The starting design is a 64-residue helical minibinder, modelled against a Rieske 2Fe-2S domain-containing protein from an unclassified Burkholderia. Every structure here is predicted, and every verdict is computed from those predictions rather than measured.

Target: MCDDDFVDVMAAADLPVRGQHVACVRGRSVLVCRTDTGVYAFANLCPHARQPLEGGIVDARTIHCPRHGARFDVESGQAVNAVTRLPLTTYAARERHGRIEVKVPPLKQQGYLPDFSKPGLVAK

Starting design: SYEMALMYALRDMLENMDLEYMSRTLDRFPGLSADEAARVIRKHLPHADPENAEMVLLFIKEAQ

The two are predicted to dock like this:
């Protein structure tokens, strides 16, 4: 049909093998990386302790969170070591016409929720 | 009530399974424990997908 919802992120030439880059795409913080097998995209959020994923090591098959060393398969997002068993969120990524593009769903807006961390909303 | 607000938030997380959405939602419930979330799921959301519930509870637990 069409390639709607793919968003341009960066020049492919600017992302070397084992490189990574963080971009804001449709309100989401997205990490893109390159391995010997291609380009991959993830939420820039390690599920272990809700840490940023960026700044870790990218190797041939895995990306490493720098905080506690959680390791994830780049194709599936599945955890591959014992730090966590929660997976990364993966997004479709592609290289077209010298550009890296990613497809991310829009971030769903929250319905009404009081902020229980603020004064005046807490009844004890 | 707090418990009902928490129930609606957990329901939305279980339907969405989107880590960024879940993280932003949990920012609205500081100090929420996995045990408390589990109790609310058992009481109010008994038909939630058990695999999704396990993942949400682990996400809450690991964020502590």
């Amino acid at each position: 049909m069409c390639d709607d919802d793919f968003v341009d992120v960066m020049a492919a030439a600017d992302l070397p093998v084992r490189g990574q880059h963080v971009a804001c795409v449709r309100g989401r913080s997205v990490l893109v990386c390159r391995t010997d097998t291609g380009v991959y995209a993830f939420a820039n959020l390690c599920p272990h302790a809700r840490q940023p994923l960026e700044g870790g090591i990218v190797d041939a098959r895995t990306i490493h969170c720098p905080r506690h060393g959680a390791r994830f398969d780049v194709e599936s997002g599945q955890a591959v070591n014992a730090v966590t068993r929660l997976p990364l969120t993966t997004y479709a990524a592609r290289e077209r016409h010298g550009r890296i593009e990613v497809k991310v769903p829009p971030l769903k807006q929250q319905g009404y929720l009081p902020d229980f961390s603020k004064p005046g909303l807490v009844a004890k | 009530s707090y418990e009902m607000a928490l129930m609606y938030a957990l329901r939305d997380m279980l339907e969405n399974m989107d880590l960024e959405y879940m993280s932003r939602t949990l920012d609205r419930f500081p100090g929420l424990s996995a045990d408390e979330a589990a109790r609310v799921i058992r009481k109010h959301l008994p038909h939630a997908d058990p695999e999704n519930a396990e993942m949400v509870l682990l996400f809450i637990k690991e964020a502590q």

The binder sits mostly on target loops. Helix 1 rests against target L113 and F116. Helix 2 pairs its E20 with target R28 and its D27 with target R50, while the binder's own R28 reaches the backbone of target L113 and F116. On helix 4, F59 lies against target P47, R50 and L86, and E54 forms a salt bridge with target R85.

## Positions 20 and 23

What happens with E20Y and S23D, both in helix 2? The mutant ranks higher than the start. Y20 gives up the salt bridge to target R28 and instead lies against that arginine and target L107. D23 turns serine's side-chain hydrogen bond to target R50 into a salt bridge and also touches target L45. Either replacement could be responsible, and both enter the parent sequence, on which further mutants are built.

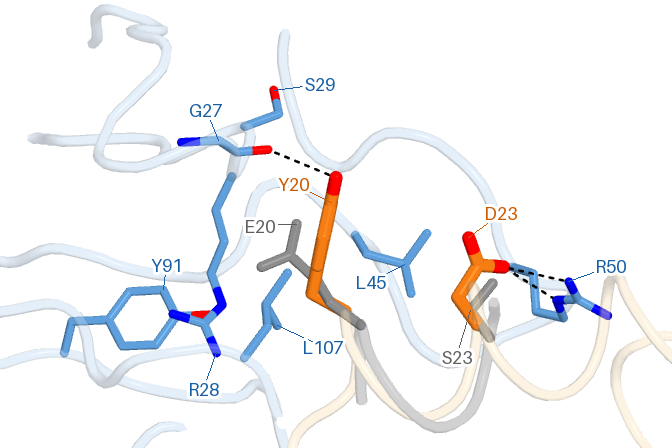
E20Y and S23D near target R28, L45, R50 and L107, with old side chains gray, new ones orange and target residues blue. Dashes in these pictures mark polar contacts in a single prediction; the description keeps to bonds found in a majority of the models.

## Positions 55 and 62

Does helix 4 accept two amides, M55N and E62Q? The ranking is essentially unchanged, and the parent sequence stays. N55 keeps target L86 but loses P87, while Q62 still hydrogen-bonds to target T84 and trades H48 for the P47 backbone. Although the pose shifts, loosening contact with target F116, the charge at 62 seems dispensable.

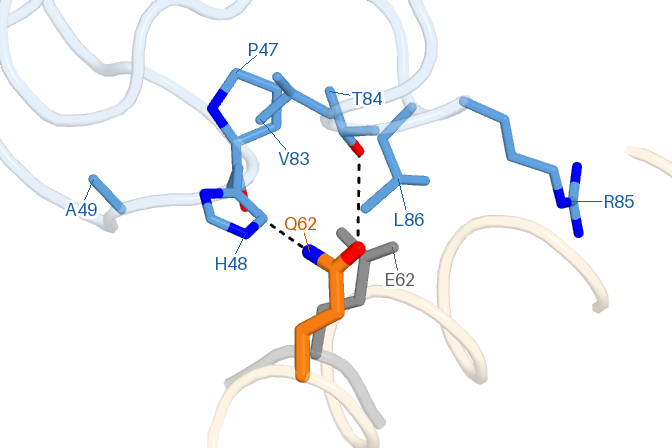
E62Q beside target P47, H48 and T84.

## Positions 25 and 58

What about two tyrosines, T25Y and L58Y? The calculation strongly disfavors them. T25 had hydrogen-bonded to target Q110, and L58 had rested on target R85 and L86. The rings may be too bulky, but the mutant cannot be placed reliably enough to tell.

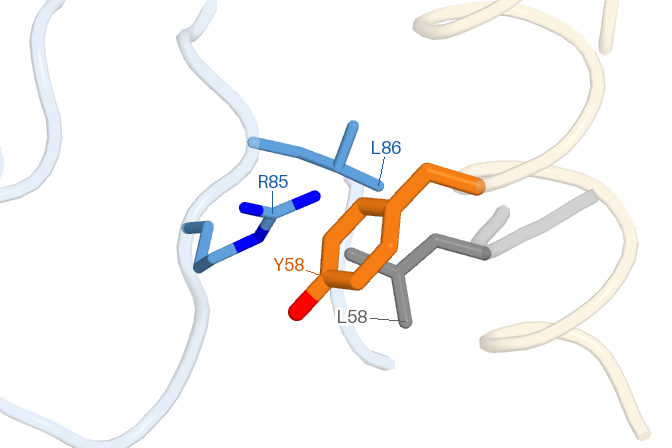
L58Y beside target R85 and L86.

## Positions 27, 29 and 58

How do D27E, F29L and L58K fare together? They rank far lower. The replacements lengthen the acid paired with target R50, remove a loop ring from target F116, and put a positive charge near target R85. Repulsion there is plausible, though no dependable pose emerges to show it.

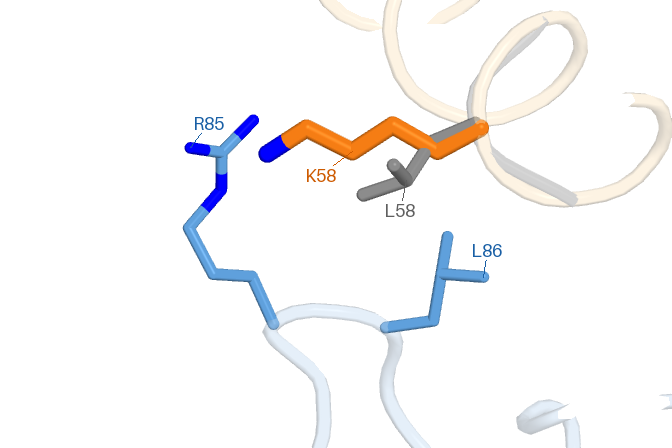
L58K laid onto the parent's pose, beside target R85 and L86.

## Positions 18 and 62

Can two acids give way, through D18L and E62G? This mutant falls far below the parent sequence. Neither new residue can supply the old side-chain hydrogen bonds, from D18 to target Y91 and from E62 to target H48 and T84. Glycine may also loosen helix 4, but the binder's placement is uncertain.

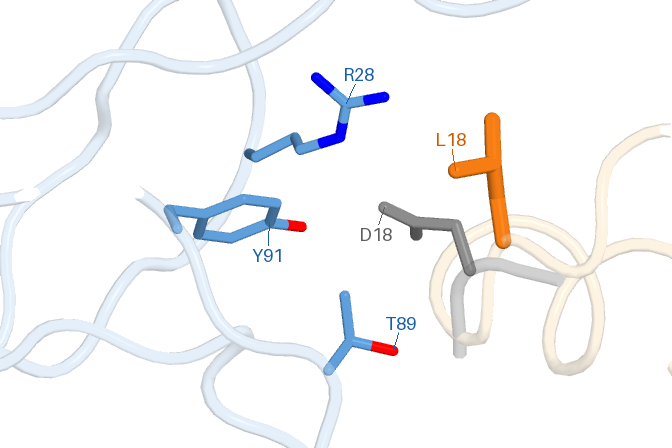
D18L laid onto the parent's pose, near target R28, T89 and Y91.

## Positions 12 and 62

What follows from D12E with E62S? The pair is heavily disfavored. In helix 1, E12 preserves the salt bridge to target K108, although binder E15 loses its own. S62 only grazes the loops where glutamate bonded to target H48 and T84. Since glutamine was tolerated, reach may be what matters at 62.

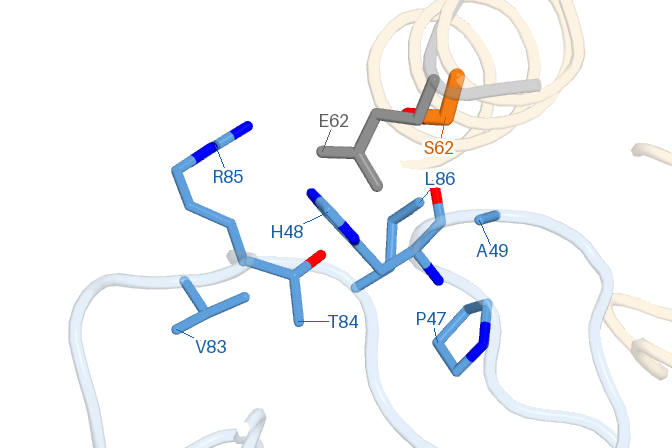
E62S among target P47, H48, A49 and T84.

## Positions 1 and 54

Do the modest replacements S1A and E54Q register? They rank lower. Position 1 hardly meets the target with either side chain, whereas Q54 loses the salt bridge to target R85. The missing charge is the likelier cause.

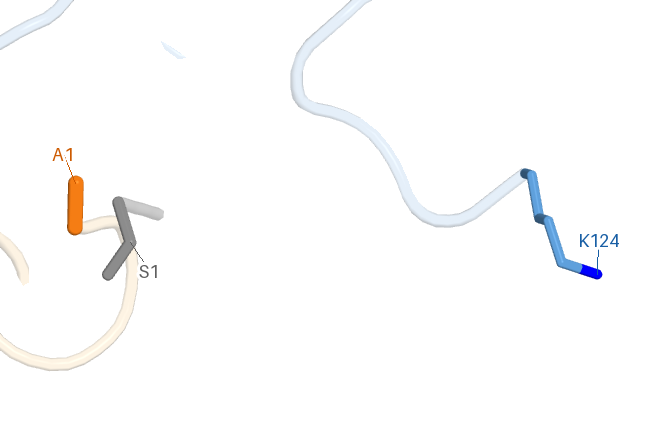
S1A shown with target K124.

## Positions 19 and 58

Suppose two leucines shrink, as L19G and L58A? The calculation disfavors the mutant. G19 keeps a backbone hydrogen bond to target T89 but sheds the packing against P47, L88 and T89. A58 reaches target L86 and no longer R85. Burying less nonpolar surface probably explains the drop.

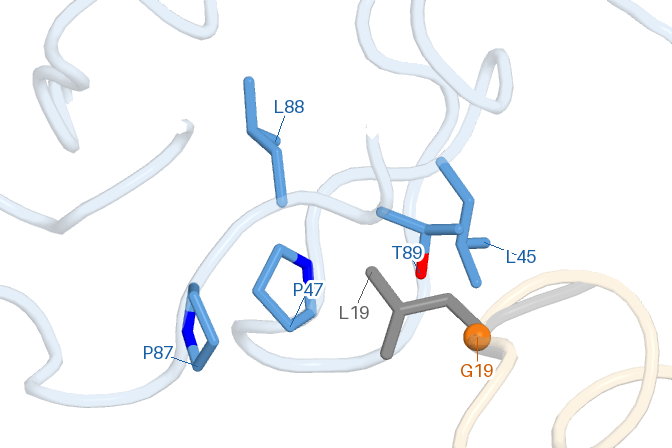
L19G near target P47, L88 and T89.

## Positions 12, 18 and 21

Where do D12M, D18H and Y21E leave the design? It ranks much lower. H18 retains target T89 and Y91, and E21 exchanges some of tyrosine's packing for a salt bridge to target R28. M12 touches target Q110, and target K108 loses its salt bridges to both binder D12 and E15. That loss may outweigh the new pairing, though no replacement is tested alone.

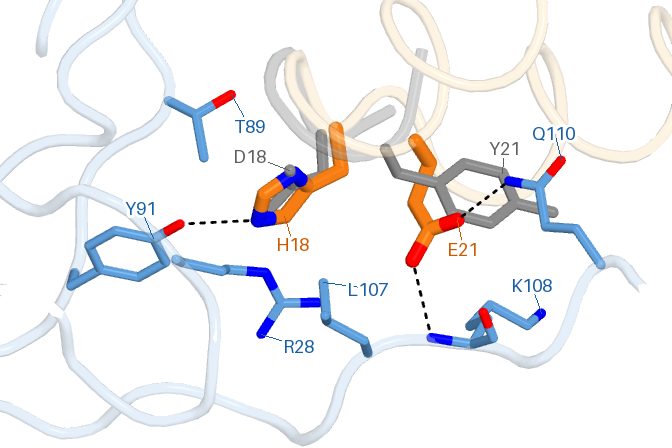
Y21E and D18H near target R28, Y91, K108 and Q110.

## Positions 20, 23 and 59

What if Y20E restores the original glutamate, alongside D23V and F59Y? The combination is strongly disfavored, with no trustworthy pose. Valine cannot replace the salt bridge to target R50, and tyrosine adds a hydroxyl where F59 met target L45, P47, R50 and L86. Either could be costly, as could losing the ring at 20.

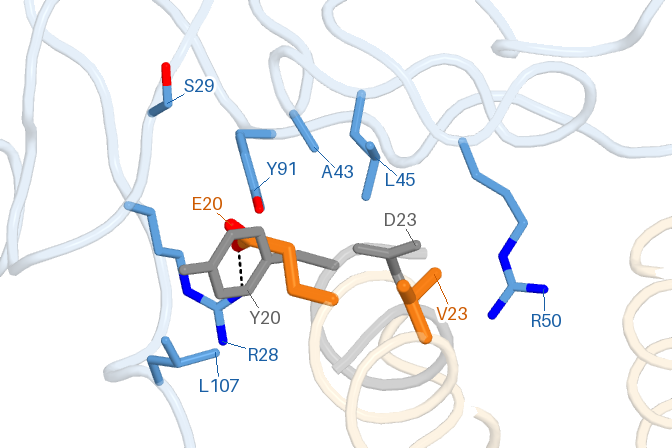
Y20E and D23V near target R28, L45 and R50.

## Positions 28 and 54

How does the binder respond to R28N and E54P? It ranks lower, and its pose shifts. N28 loses arginine's hydrogen bonds to the backbone of target L113 and F116, while P54 gives up the salt bridge to target R85. New contacts from binder R11 and N16 apparently fail to compensate.

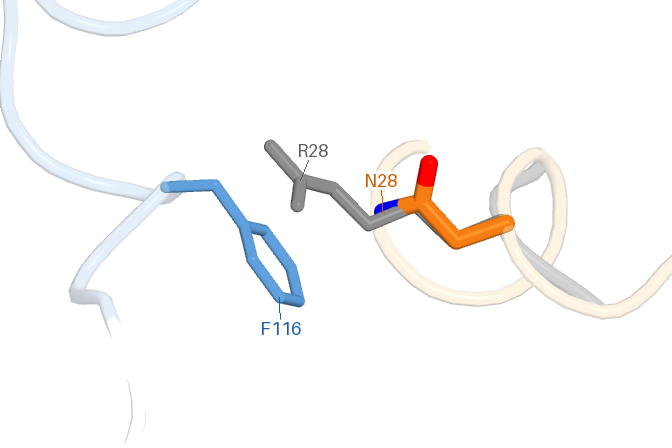
R28N beside target F116, with the old binder laid onto the new pose.

## Positions 2 and 63

And near the chain ends, what do Y2Q and A63G do? The mutant ranks about level with the parent sequence, which is kept. Q2 lets go of target F116 and A123, and G63 only brushes target R50, where alanine had packed. The pose moves, yet these peripheral contacts appear to count for little.

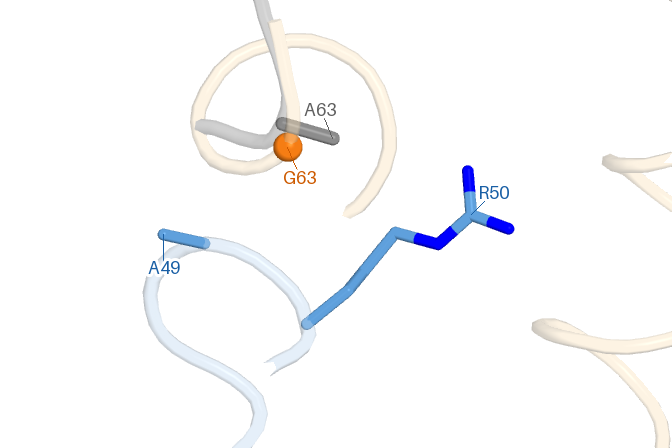
A63G near target A49 and R50, with the old binder laid onto the new pose.

## Positions 23 and 59

Can D23T and F59L stand in for the acid and the ring? They rank far lower, leaving the binder's position unresolved. Both original residues touched target L45 and R50. Threonine lacks the charge and leucine the broad flat face, so this patch may suffer from two sides.

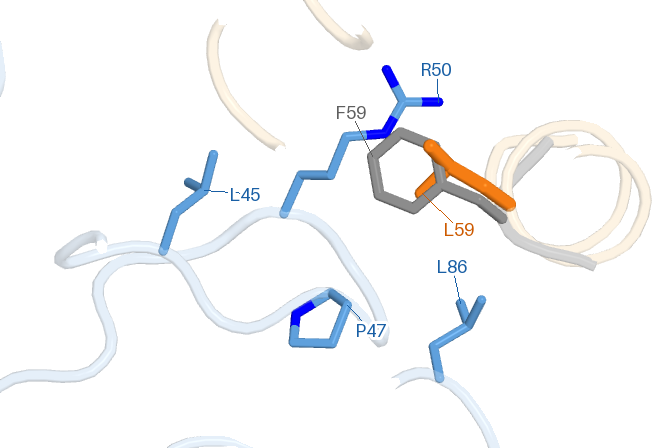
F59L among target L45, P47, R50 and L86.

## Positions 2 and 59

What of two aliphatic replacements, Y2L and F59V? The calculation disfavors them by a wide margin and finds no convincing arrangement. Y2 has already left target F116 and A123 at little cost, so suspicion falls on removing the F59 ring from target P47, R50 and L86.

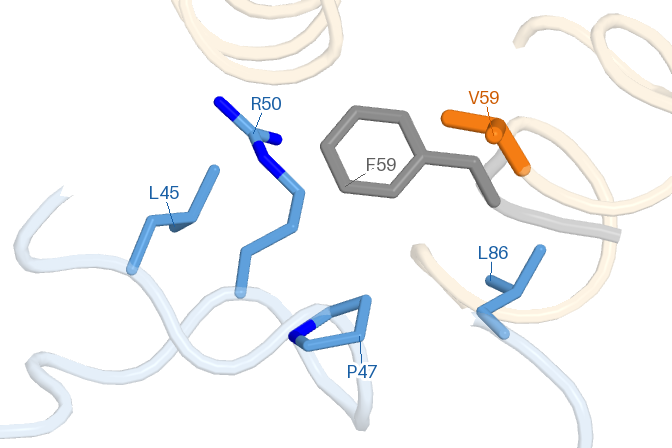
F59V among target L45, P47, R50 and L86.

## Positions 20, 24 and 55

How do Y20V, R24Q and M55N work together? The calculation favors this mutant, and it becomes the parent sequence. V20 leaves target R28 but keeps L107, which Q24 now touches too, where arginine had no lasting contact. N55 stays on target L86 and adds a hydrogen bond to R85. M55N appeared earlier in a neutral pair, hinting that helix 2 contributes, but the credit cannot be divided.

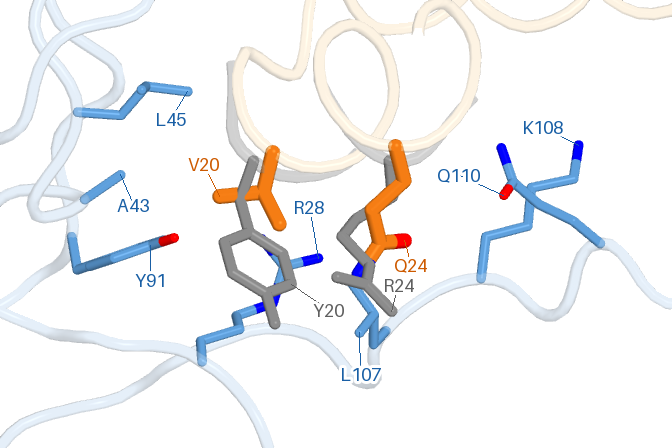
Y20V and R24Q near target R28, L107 and Q110.

## Positions 19 and 21

What does Y21E do when paired with L19F? The mutant ranks higher, and both replacements join the parent sequence. F19 keeps target P47 and moves from L88 and T89 onto L86 and P87, a nonpolar surface suited to a ring. E21 gives up target Q110 and Y112 for a salt bridge to target R28 and a hydrogen bond to the K108 backbone. Y21E also belonged to a strongly disfavored mutant, so its companions seem to matter.

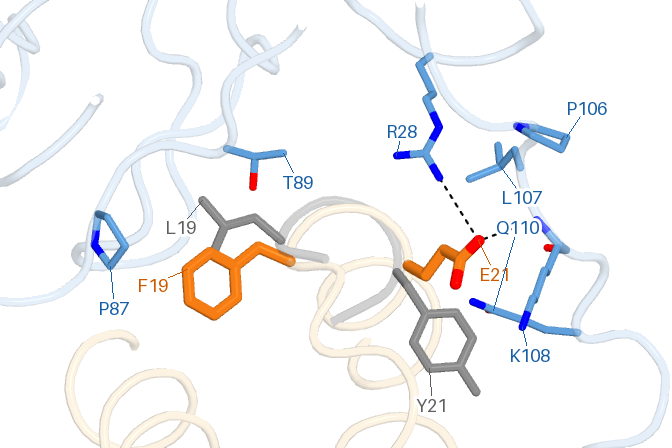
L19F and Y21E near target R28, P87 and K108.

## Positions 20 and 21

Does a more hydrophobic helix 2, with V20I and E21L, suit the target? It ranks far lower. I20 settles against target A43 and L45, which valine only skimmed. L21 still touches target K108, but loses the bond to its backbone and the salt bridge to target R28. Those polar contacts seem worth more than the added packing.

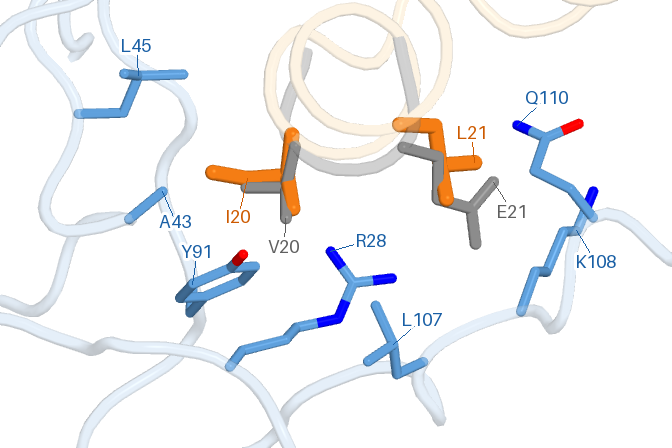
E21L and V20I near target R28, A43, L45 and K108.

## Positions 62 and 63

What if the acid moves one place along, through E62P and A63E? The mutant is disfavored. P62 loses target H48 and T84, and E63 touches H48 in place of A49 and R50. Binder D27 also loses its salt bridge to target R50. Proline may distort the end of helix 4 as well.

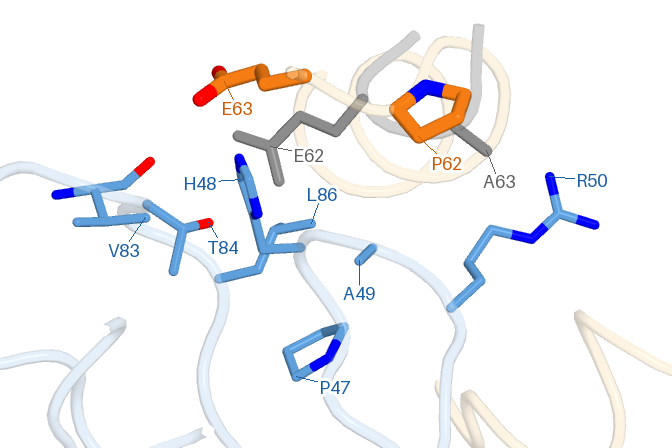
E62P and A63E near target H48, R50 and T84.

## Positions 21 and 27

How do E21F and D27L compare with the acids they replace? They rank much lower. F21 lies against target K108 and Q110 without the salt bridge to target R28, and L27 loses target R50 and finds no stable partner. Taking an acid from each of these arginines is the probable cost.

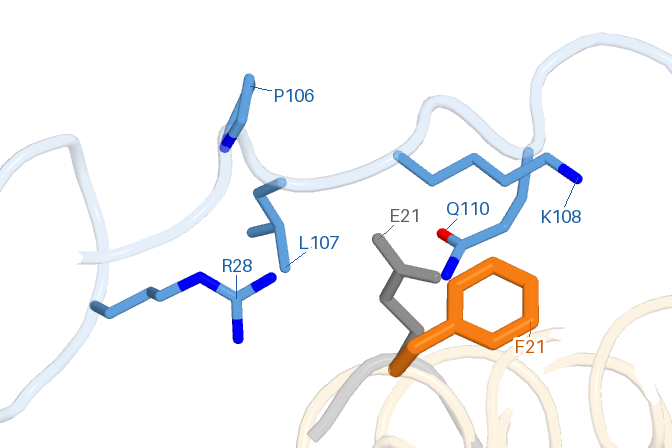
E21F near target R28, K108 and Q110.

## What the target wants

The best design is the mutant that introduced L19F and Y21E, and it ranks far higher than the start, with a confidently predicted interface. Altogether it carries L19F, E20V, Y21E, S23D, R24Q and M55N.

Final design: SYEMALMYALRDMLENMDFVEMDQTLDRFPGLSADEAARVIRKHLPHADPENAENVLLFIKEAQ

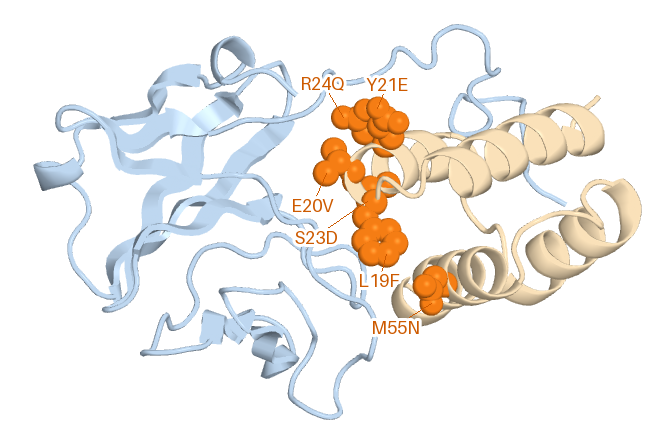
The whole final complex, with the target pale blue, the binder pale orange and side chains that differ from the start as orange spheres.

The predictions favor acids facing the target's arginines: binder E21 at target R28, D23 and D27 at R50, and E54 at R85. Among these charges they favor hydrophobic packing, with binder F19 and F59 on target P47 and L86, and binder L58 on target R85 and L86. Position 62 suits a long polar side chain, glutamate or glutamine, that reaches target T84. Binder R28 holds the target backbone around L113 and F116, while positions 2 and 63 seem more forgiving.

The calculation disfavors mutants that neutralize those acids, replace F59 or L58, strip the side chain from 19, or put glycine, serine or proline at 62. Because every mutant combines replacements, each preference is an inference. Together they suggest that predicted binding benefits from packing added around the salt bridges while those bridges stay intact.